Interviewer: The target is a heme-binding protein from Paracoccaceae, possibly one domain of it: MDGVAAQTLDFAVDKAFTAATMRRSTLDFCVRMNSTDERRAGLANRHRLITWEGGLPIVHNGIIVGGVGVSGVQGHEDVECAQAALHSLGLGNGT

The starting minibinder is: PPPPRRILVFPVDDDEVAERIIRSLRELARREPNPVFLVEAGDEVVLVAGDVQYVLLRRRRRRRQ

The two are predicted to dock like this:
């Protein structure tokens, strides 16, 4: 059980946390972090912040109330899974 | 039992949204044709259904500020 499954869970947790705290998808966060060398250098040492796809903020009544993180498949498929999960729950993921 | 192929994690700090997610996970577990694993323990709810694991992490902001 060690090695593979444990890393997948940790990635999902980090993606969800990043989206919730940075108030945007982890993909959008990645794009913003690569917009300047200063931002990339300043955030590269943060262990909890993740720049991979698969995290979305959870929006309820115009307020971010958390995040969702998906791991275990390809990055864009992880995002699609997160979007579908929020849709089935009647929850928003931003605008 | 085979490990799940996909994991979804929901850290949430709103009680109404957390309860909505819990209700949906319970319904998903009820409708799953194969055996499921559902545990509700304090601020965590874990459901393993099919090859997917769902983890709700309740983070309650106290409304008594």
């Amino acid at each position: 059980m060690d090695g593979v499954a444990a890393q997948t869970l940790d990635f999902a947790v980090d993606k969800a946390f990043t989206a919730a705290t940075m108030r945007r998808s982890t993909l959008d966060f990645c794009v913003r972090m690569n917009s300047t060398d200063e931002r990339r250098a300043g955030l590269a040492n943060r262990h909890r912040l993740i720049t991979w796809e698969g995290g979305l903020p959870i929006v309820h009544n115009g307020i971010i109330v958390g995040g969702v993180g998906v791991s275990g498949v390809q990055g864009h498929e992880d995002v699609e899974c997160a979007q579908a999960a929020l849709h089935s729950l009647g929850l928003g993921n931003g605008t | 039992p085979p490990p799940p192929r996909r994991i979804l994690v929901f850290p949430v700090d709103d009680d109404e949204v957390a309860e909505r997610i819990i209700r949906s996970l319970r319904e998903l577990a009820r409708r799953e044709p194969n055996p499921v694993f559902l545990v509700e323990a304090g601020d965590e709810v874990v459901l393993v259904a099919g090859d997917v694991q769902y983890v709700l992490l309740r983070r309650r902001r106290r409304r008594r500020q």

Designer: All structures and binding effects here are computed predictions, not experimental measurements.

Interviewer: What does I7V+R20L+L25M do to the binder?

Designer: It is predicted to diminish binding. Originally, binder I7 rests against target T8 and L9, while binder R20 touches target L91 and hydrogen-bonds to the G90 backbone. Binder L25 has no consistent target contact. The variant cannot be placed reliably, and no single mutation can be blamed.

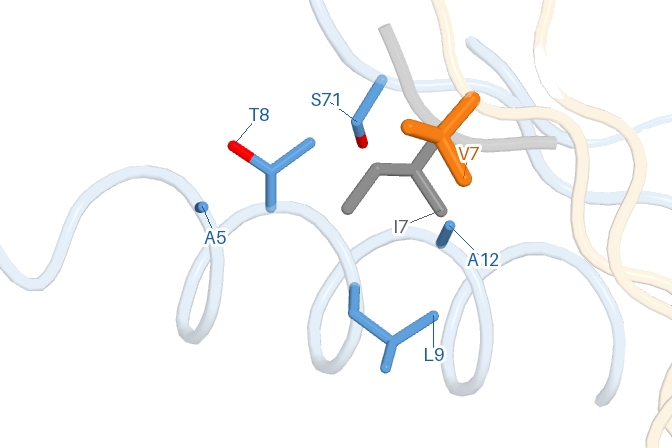
I7V near target T8, L9 and A12, with the old side chain gray, the new one orange and target residues blue. Dashes in these pictures mark polar contacts in a single prediction; only those that persist from model to model count as bonds in the text.

Interviewer: And I7V+V12T+R20L?

Designer: This is also a poorer predicted binder than the start, with an uncertain pose. Binder V12 only grazes target I58, V65 and G66, so suspicion falls on the two shared mutations, though neither is isolated.

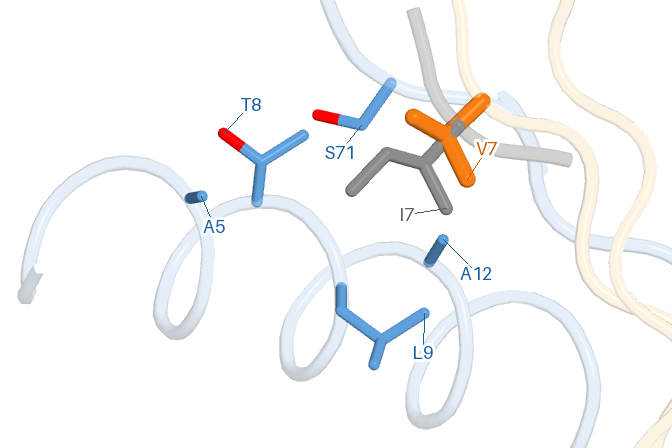
I7V beside target T8, L9 and S71.

Interviewer: What about R6G?

Designer: It is predicted to destabilize the complex greatly. R6, on the binder's first strand, lies against target V70, V73 and C81. Glycine removes that side chain and may loosen the strand, which could explain why no clear pose emerges.

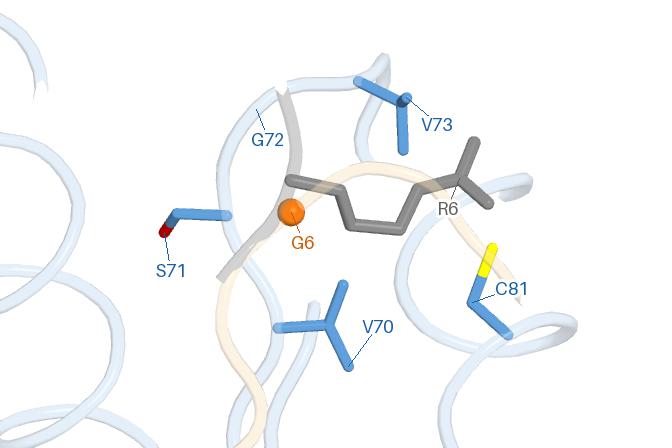
R6G with target V70, V73 and C81.

Interviewer: How does I7M fare?

Designer: It is predicted to diminish binding. Binder I7 makes a backbone hydrogen bond with target S71, and its beta-branched side chain suits a strand. Flexible methionine may support that pairing less well, though its placement is unresolved.

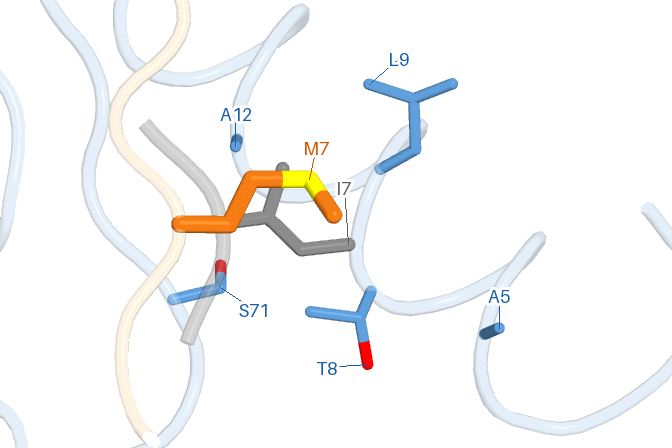
I7M near target T8, L9 and S71.

Interviewer: What happens with R5H+P11H+V12F?

Designer: The result is a poorer predicted binder. Binder position 5 stays peripheral, H11 keeps its backbone bond to target G67 but no longer nestles against it, and binder F12 engages target I58 and L91. Despite gains at binder V9 and L57, binder D14 loses target V65, and binder V17 loses target H60 and L91. Those losses may outweigh the gains.

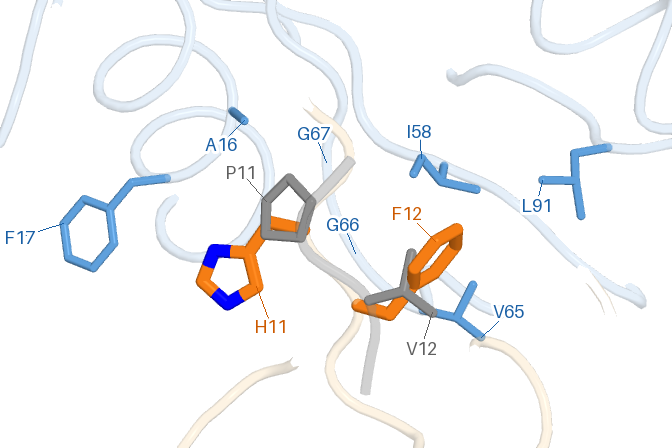
P11H+V12F among target A16, I58, G67 and L91.

Interviewer: And R20I?

Designer: It is predicted to destabilize the complex, leaving no dependable pose. Isoleucine's side chain cannot donate arginine's hydrogen bond to the target G90 backbone, a plausible cause that would also apply to R20L.

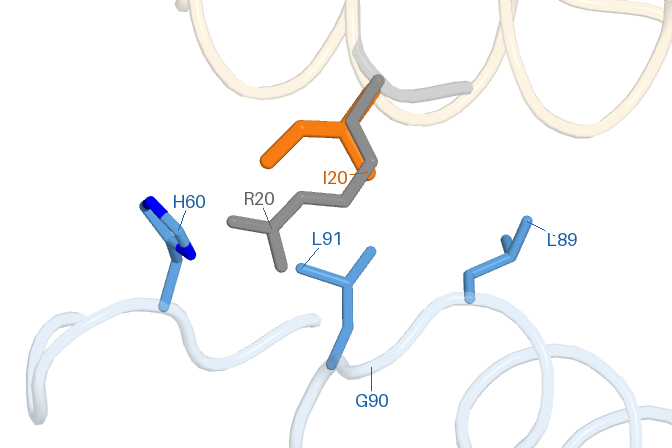
R20I beside target L89, G90 and L91.

Interviewer: What does F10V do?

Designer: It makes a far poorer predicted binder. Binder F10 covers V68 on a target strand. The variant's placement is uncertain, but valine is probably too small to bury the same hydrophobic surface.

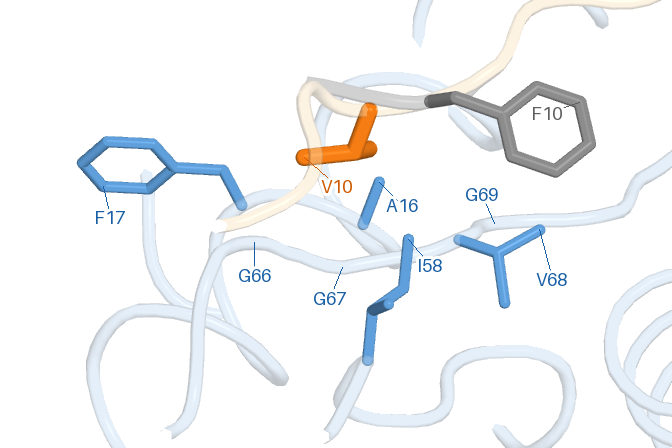
F10V laid onto the earlier design's pose, near target G67, V68 and G69.

Interviewer: How about S24W?

Designer: It is predicted to boost binding. S24, on the binder's helix, hardly reaches target L89, whereas tryptophan spans target A85, S88 and L89. Binder R20 also gains contact with target L89. The broad ring probably buries helical surface that serine leaves open. This becomes the best design so far.

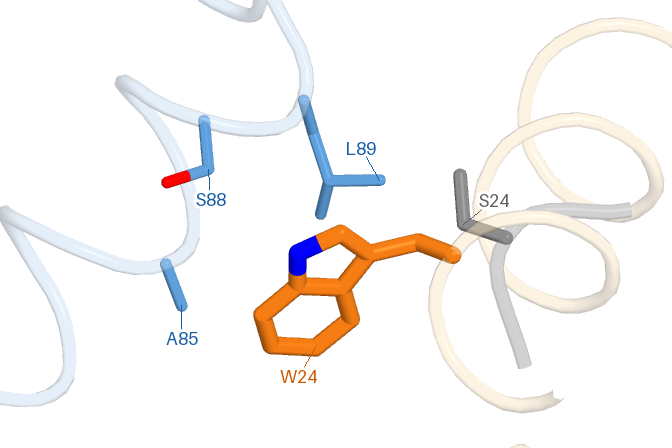
S24W with target A85, S88 and L89.

Interviewer: With W24 in place, what about L8V+F10V+E16T?

Designer: That is predicted to diminish binding sharply, with no reliable pose. Beforehand, binder L8 meets target V70 and C81, binder F10 meets target V68 and A85, and binder E16 hydrogen-bonds to target H60. F10V is damaging alone and may suffice to explain this.

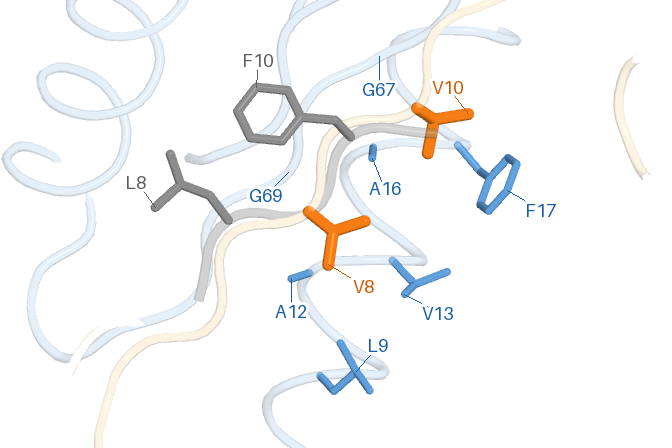
L8V+F10V laid onto the earlier design's pose, with target A12, V13, G67 and G69.

Interviewer: And R6I+I7V+L8I?

Designer: This is a better predicted binder and becomes the best design so far. In the W24 design, binder R6 touches target C81 and forms a salt bridge with E77; isoleucine trades these for target V73. Binder V7 adds target A12, binder I8 keeps target V70 but loses C81, and binder F10 gains target L89. Consecutive beta-branched residues may favor the strand shape, but the credit belongs to the set.

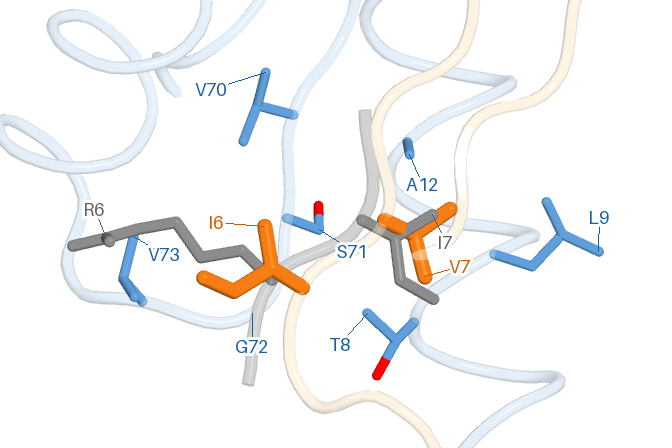
R6I+I7V near target T8, L9, A12 and V73.

Interviewer: What does R60P do on that background?

Designer: It is predicted to stabilize the complex. R60, in a binder loop, has no lasting target contact, while proline sits against target F17. Proline rings pair well with aromatic faces and may also steady a loop. P60 joins the best design so far.

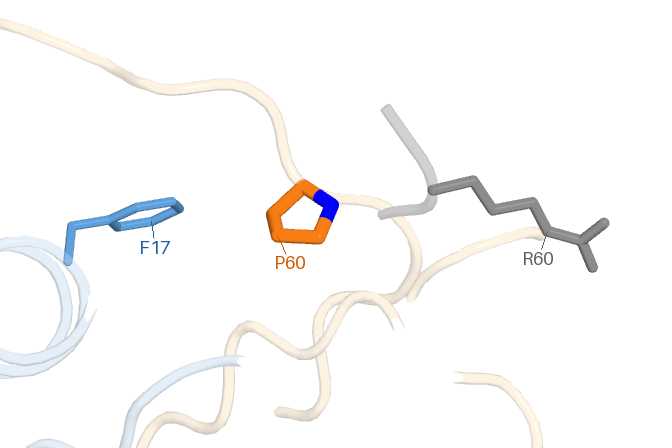
R60P beside target F17, with the old binder laid onto the new pose.

Interviewer: How does D14E compare?

Designer: It is a far poorer predicted binder, without a trustworthy pose. Binder D14 touches target V65 from the loop between strand and helix. The charge is unchanged, so the extra length may disturb the turn or its fit.

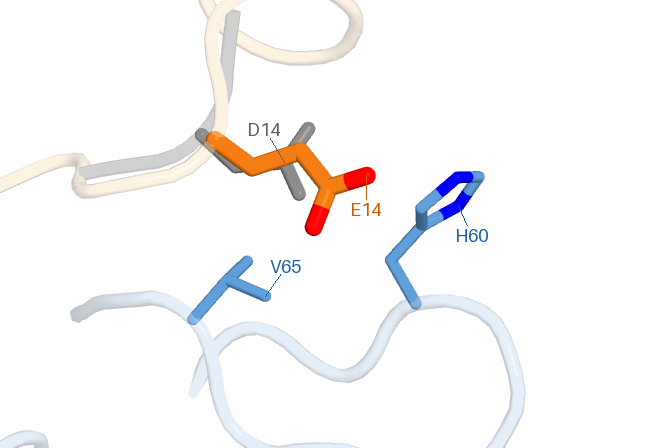
D14E near target H60 and V65.

Interviewer: What if V7I restores the starting residue?

Designer: Predicted binding is essentially unchanged, so V7 stays. Both residues touch target T8, L9 and A12 and keep the backbone bond to S71. This suggests that I7V contributes little to the earlier triple mutation's gain.

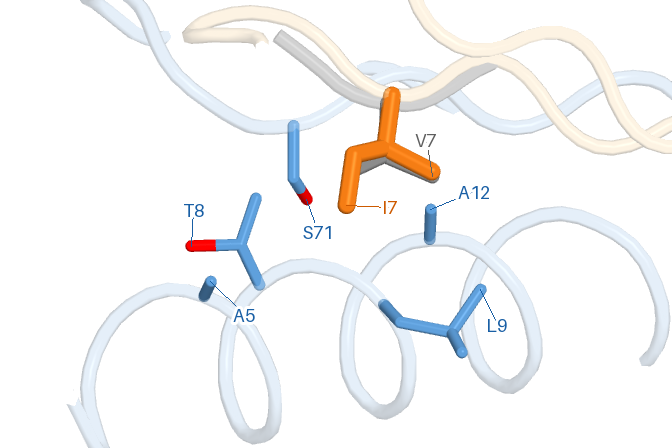
V7I with target T8, L9, A12 and S71.

Interviewer: And P11Y?

Designer: It is about as good a predicted binder, and is not carried forward. Tyrosine keeps target A16, F17 and the G67 backbone bond, and reaches A20. However, binder L57 and P60 lose target F17, and binder E16 loses its bond to target H60, perhaps cancelling the gain.

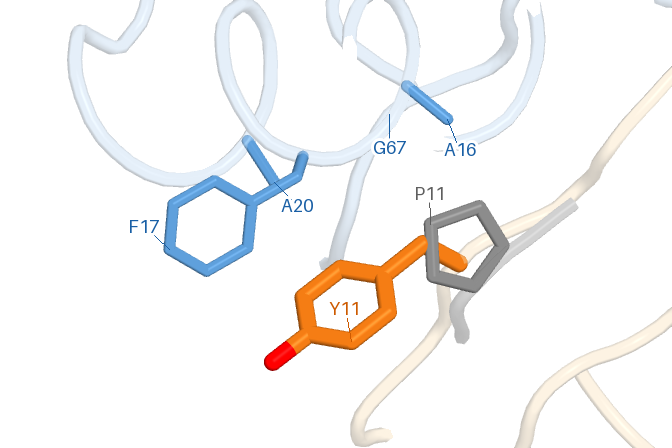
P11Y among target A16, F17, A20 and G67.

Interviewer: What about R20V?

Designer: It is predicted to destabilize the complex severely. Here binder R20 lies along target L89 and L91 and hydrogen-bonds to the L89 and G90 backbones. Valine merely brushes target L89, and binder P60 loses target F17. As with isoleucine, arginine's reach and polar tip appear to be missed.

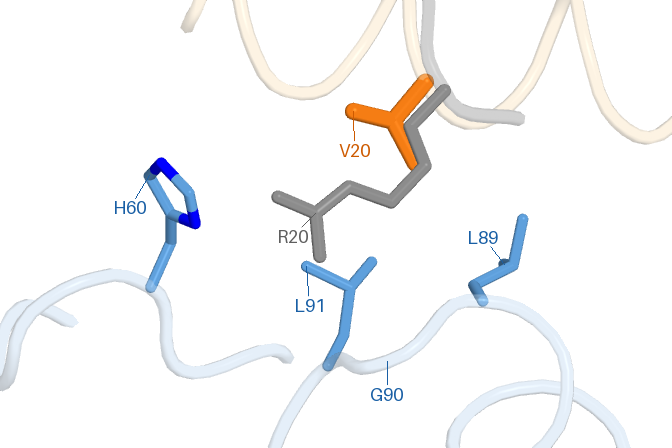
R20V beside target L89, G90 and L91.

Interviewer: How does P11L fare?

Designer: Predicted binding stays about level, and P11 remains. Leucine retains target A16, F17 and the G67 backbone bond, although binder L57 and P60 again lose target F17. The larger side chain may compensate for them.

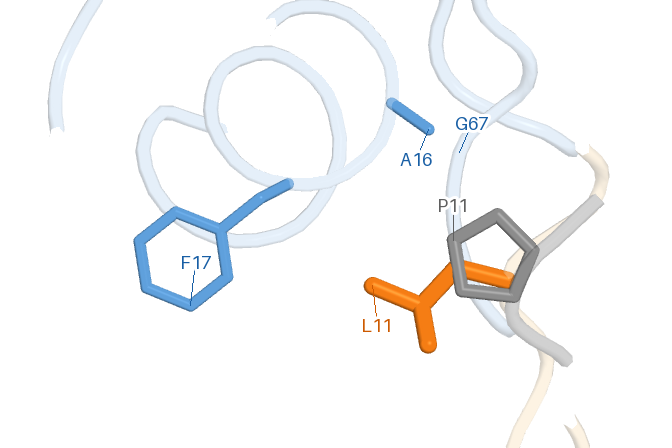
P11L with target A16, F17 and G67.

Interviewer: And I21F?

Designer: It is predicted to diminish binding greatly. I21, on the binder's helix, contacts target L89. A rigid ring may crowd that spot, but there is no reliable pose to confirm it.

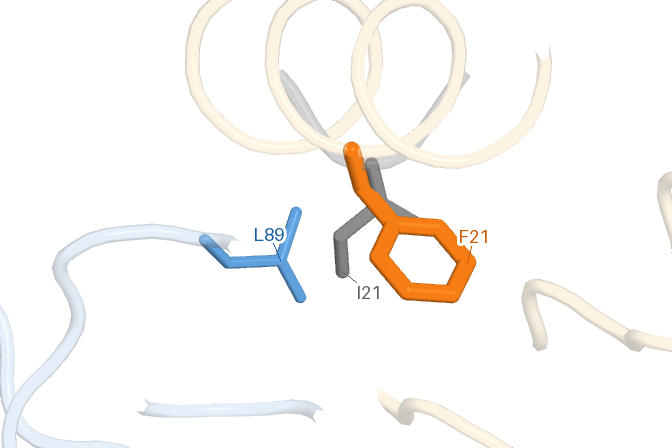
I21F laid onto the earlier design's pose, beside target L89.

Interviewer: What does D14F do?

Designer: It gives a far poorer predicted binder whose placement is unclear. Although binder D14 touches hydrophobic target V65, a greasier residue does not help. Together with D14E, this suggests the loop needs aspartate's compact shape.

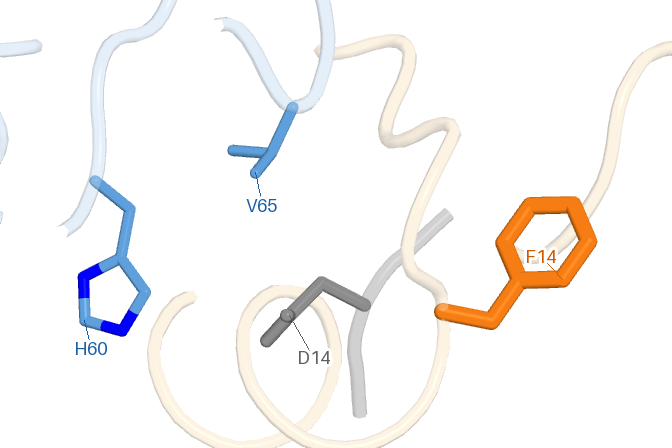
D14F near target H60 and V65.

Interviewer: And D13M?

Designer: It makes little difference to predicted binding, so D13 stays. Both residues hydrogen-bond to target V65 through the backbone, which probably explains the tolerance.

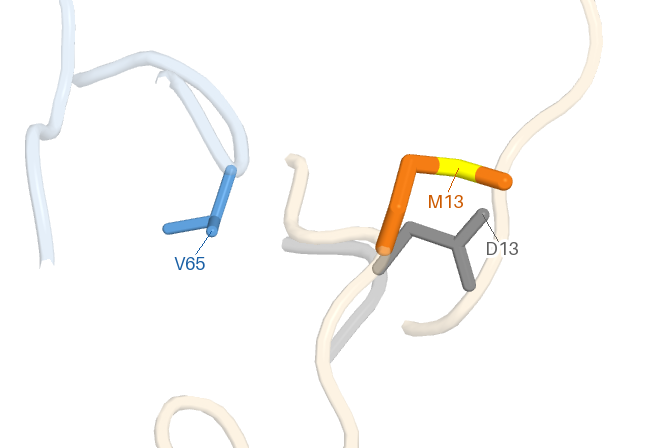
D13M beside target V65.

Interviewer: Which design is best overall?

Designer: The one carrying R6I+I7V+L8I+S24W+R60P, a far better predicted binder than the start, with a confidently modelled interface: PPPPRIVIVFPVDDDEVAERIIRWLRELARREPNPVFLVEAGDEVVLVAGDVQYVLLRRPRRRRQ

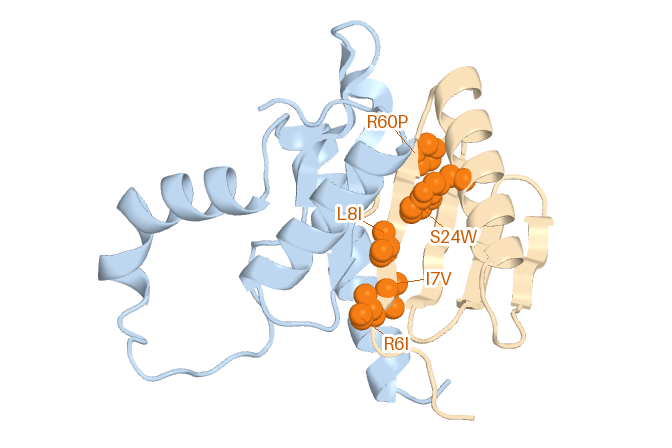
The final complex, with the target pale blue, the binder pale orange and side chains that differ from the start as orange spheres.

Interviewer: What does this target want from a binder?

Designer: The predictions favor a strand and adjoining loop whose backbone pairs with target S71, G69, G67 and V65. The strand's side chains are best hydrophobic: isoleucines at binder positions 6 and 8, supported as a pair, valine or isoleucine at 7, valine at 9 against target A12 and V13, and phenylalanine at 10 against target V68, A85 and L89.

On the binder's helix, they favor R20 bonding to the target backbone at L89 and G90, with binder I21 and a broad W24 ring gathered around target L89. In the binder's loops, they favor aspartate at 14 and proline at 60, the latter against target F17. Binder positions 11 and 13 tolerate the single mutations tried. The changes to avoid are glycine at 6, methionine at 7, a small residue at 10, larger ones at 14 or 21, and aliphatic replacements for R20.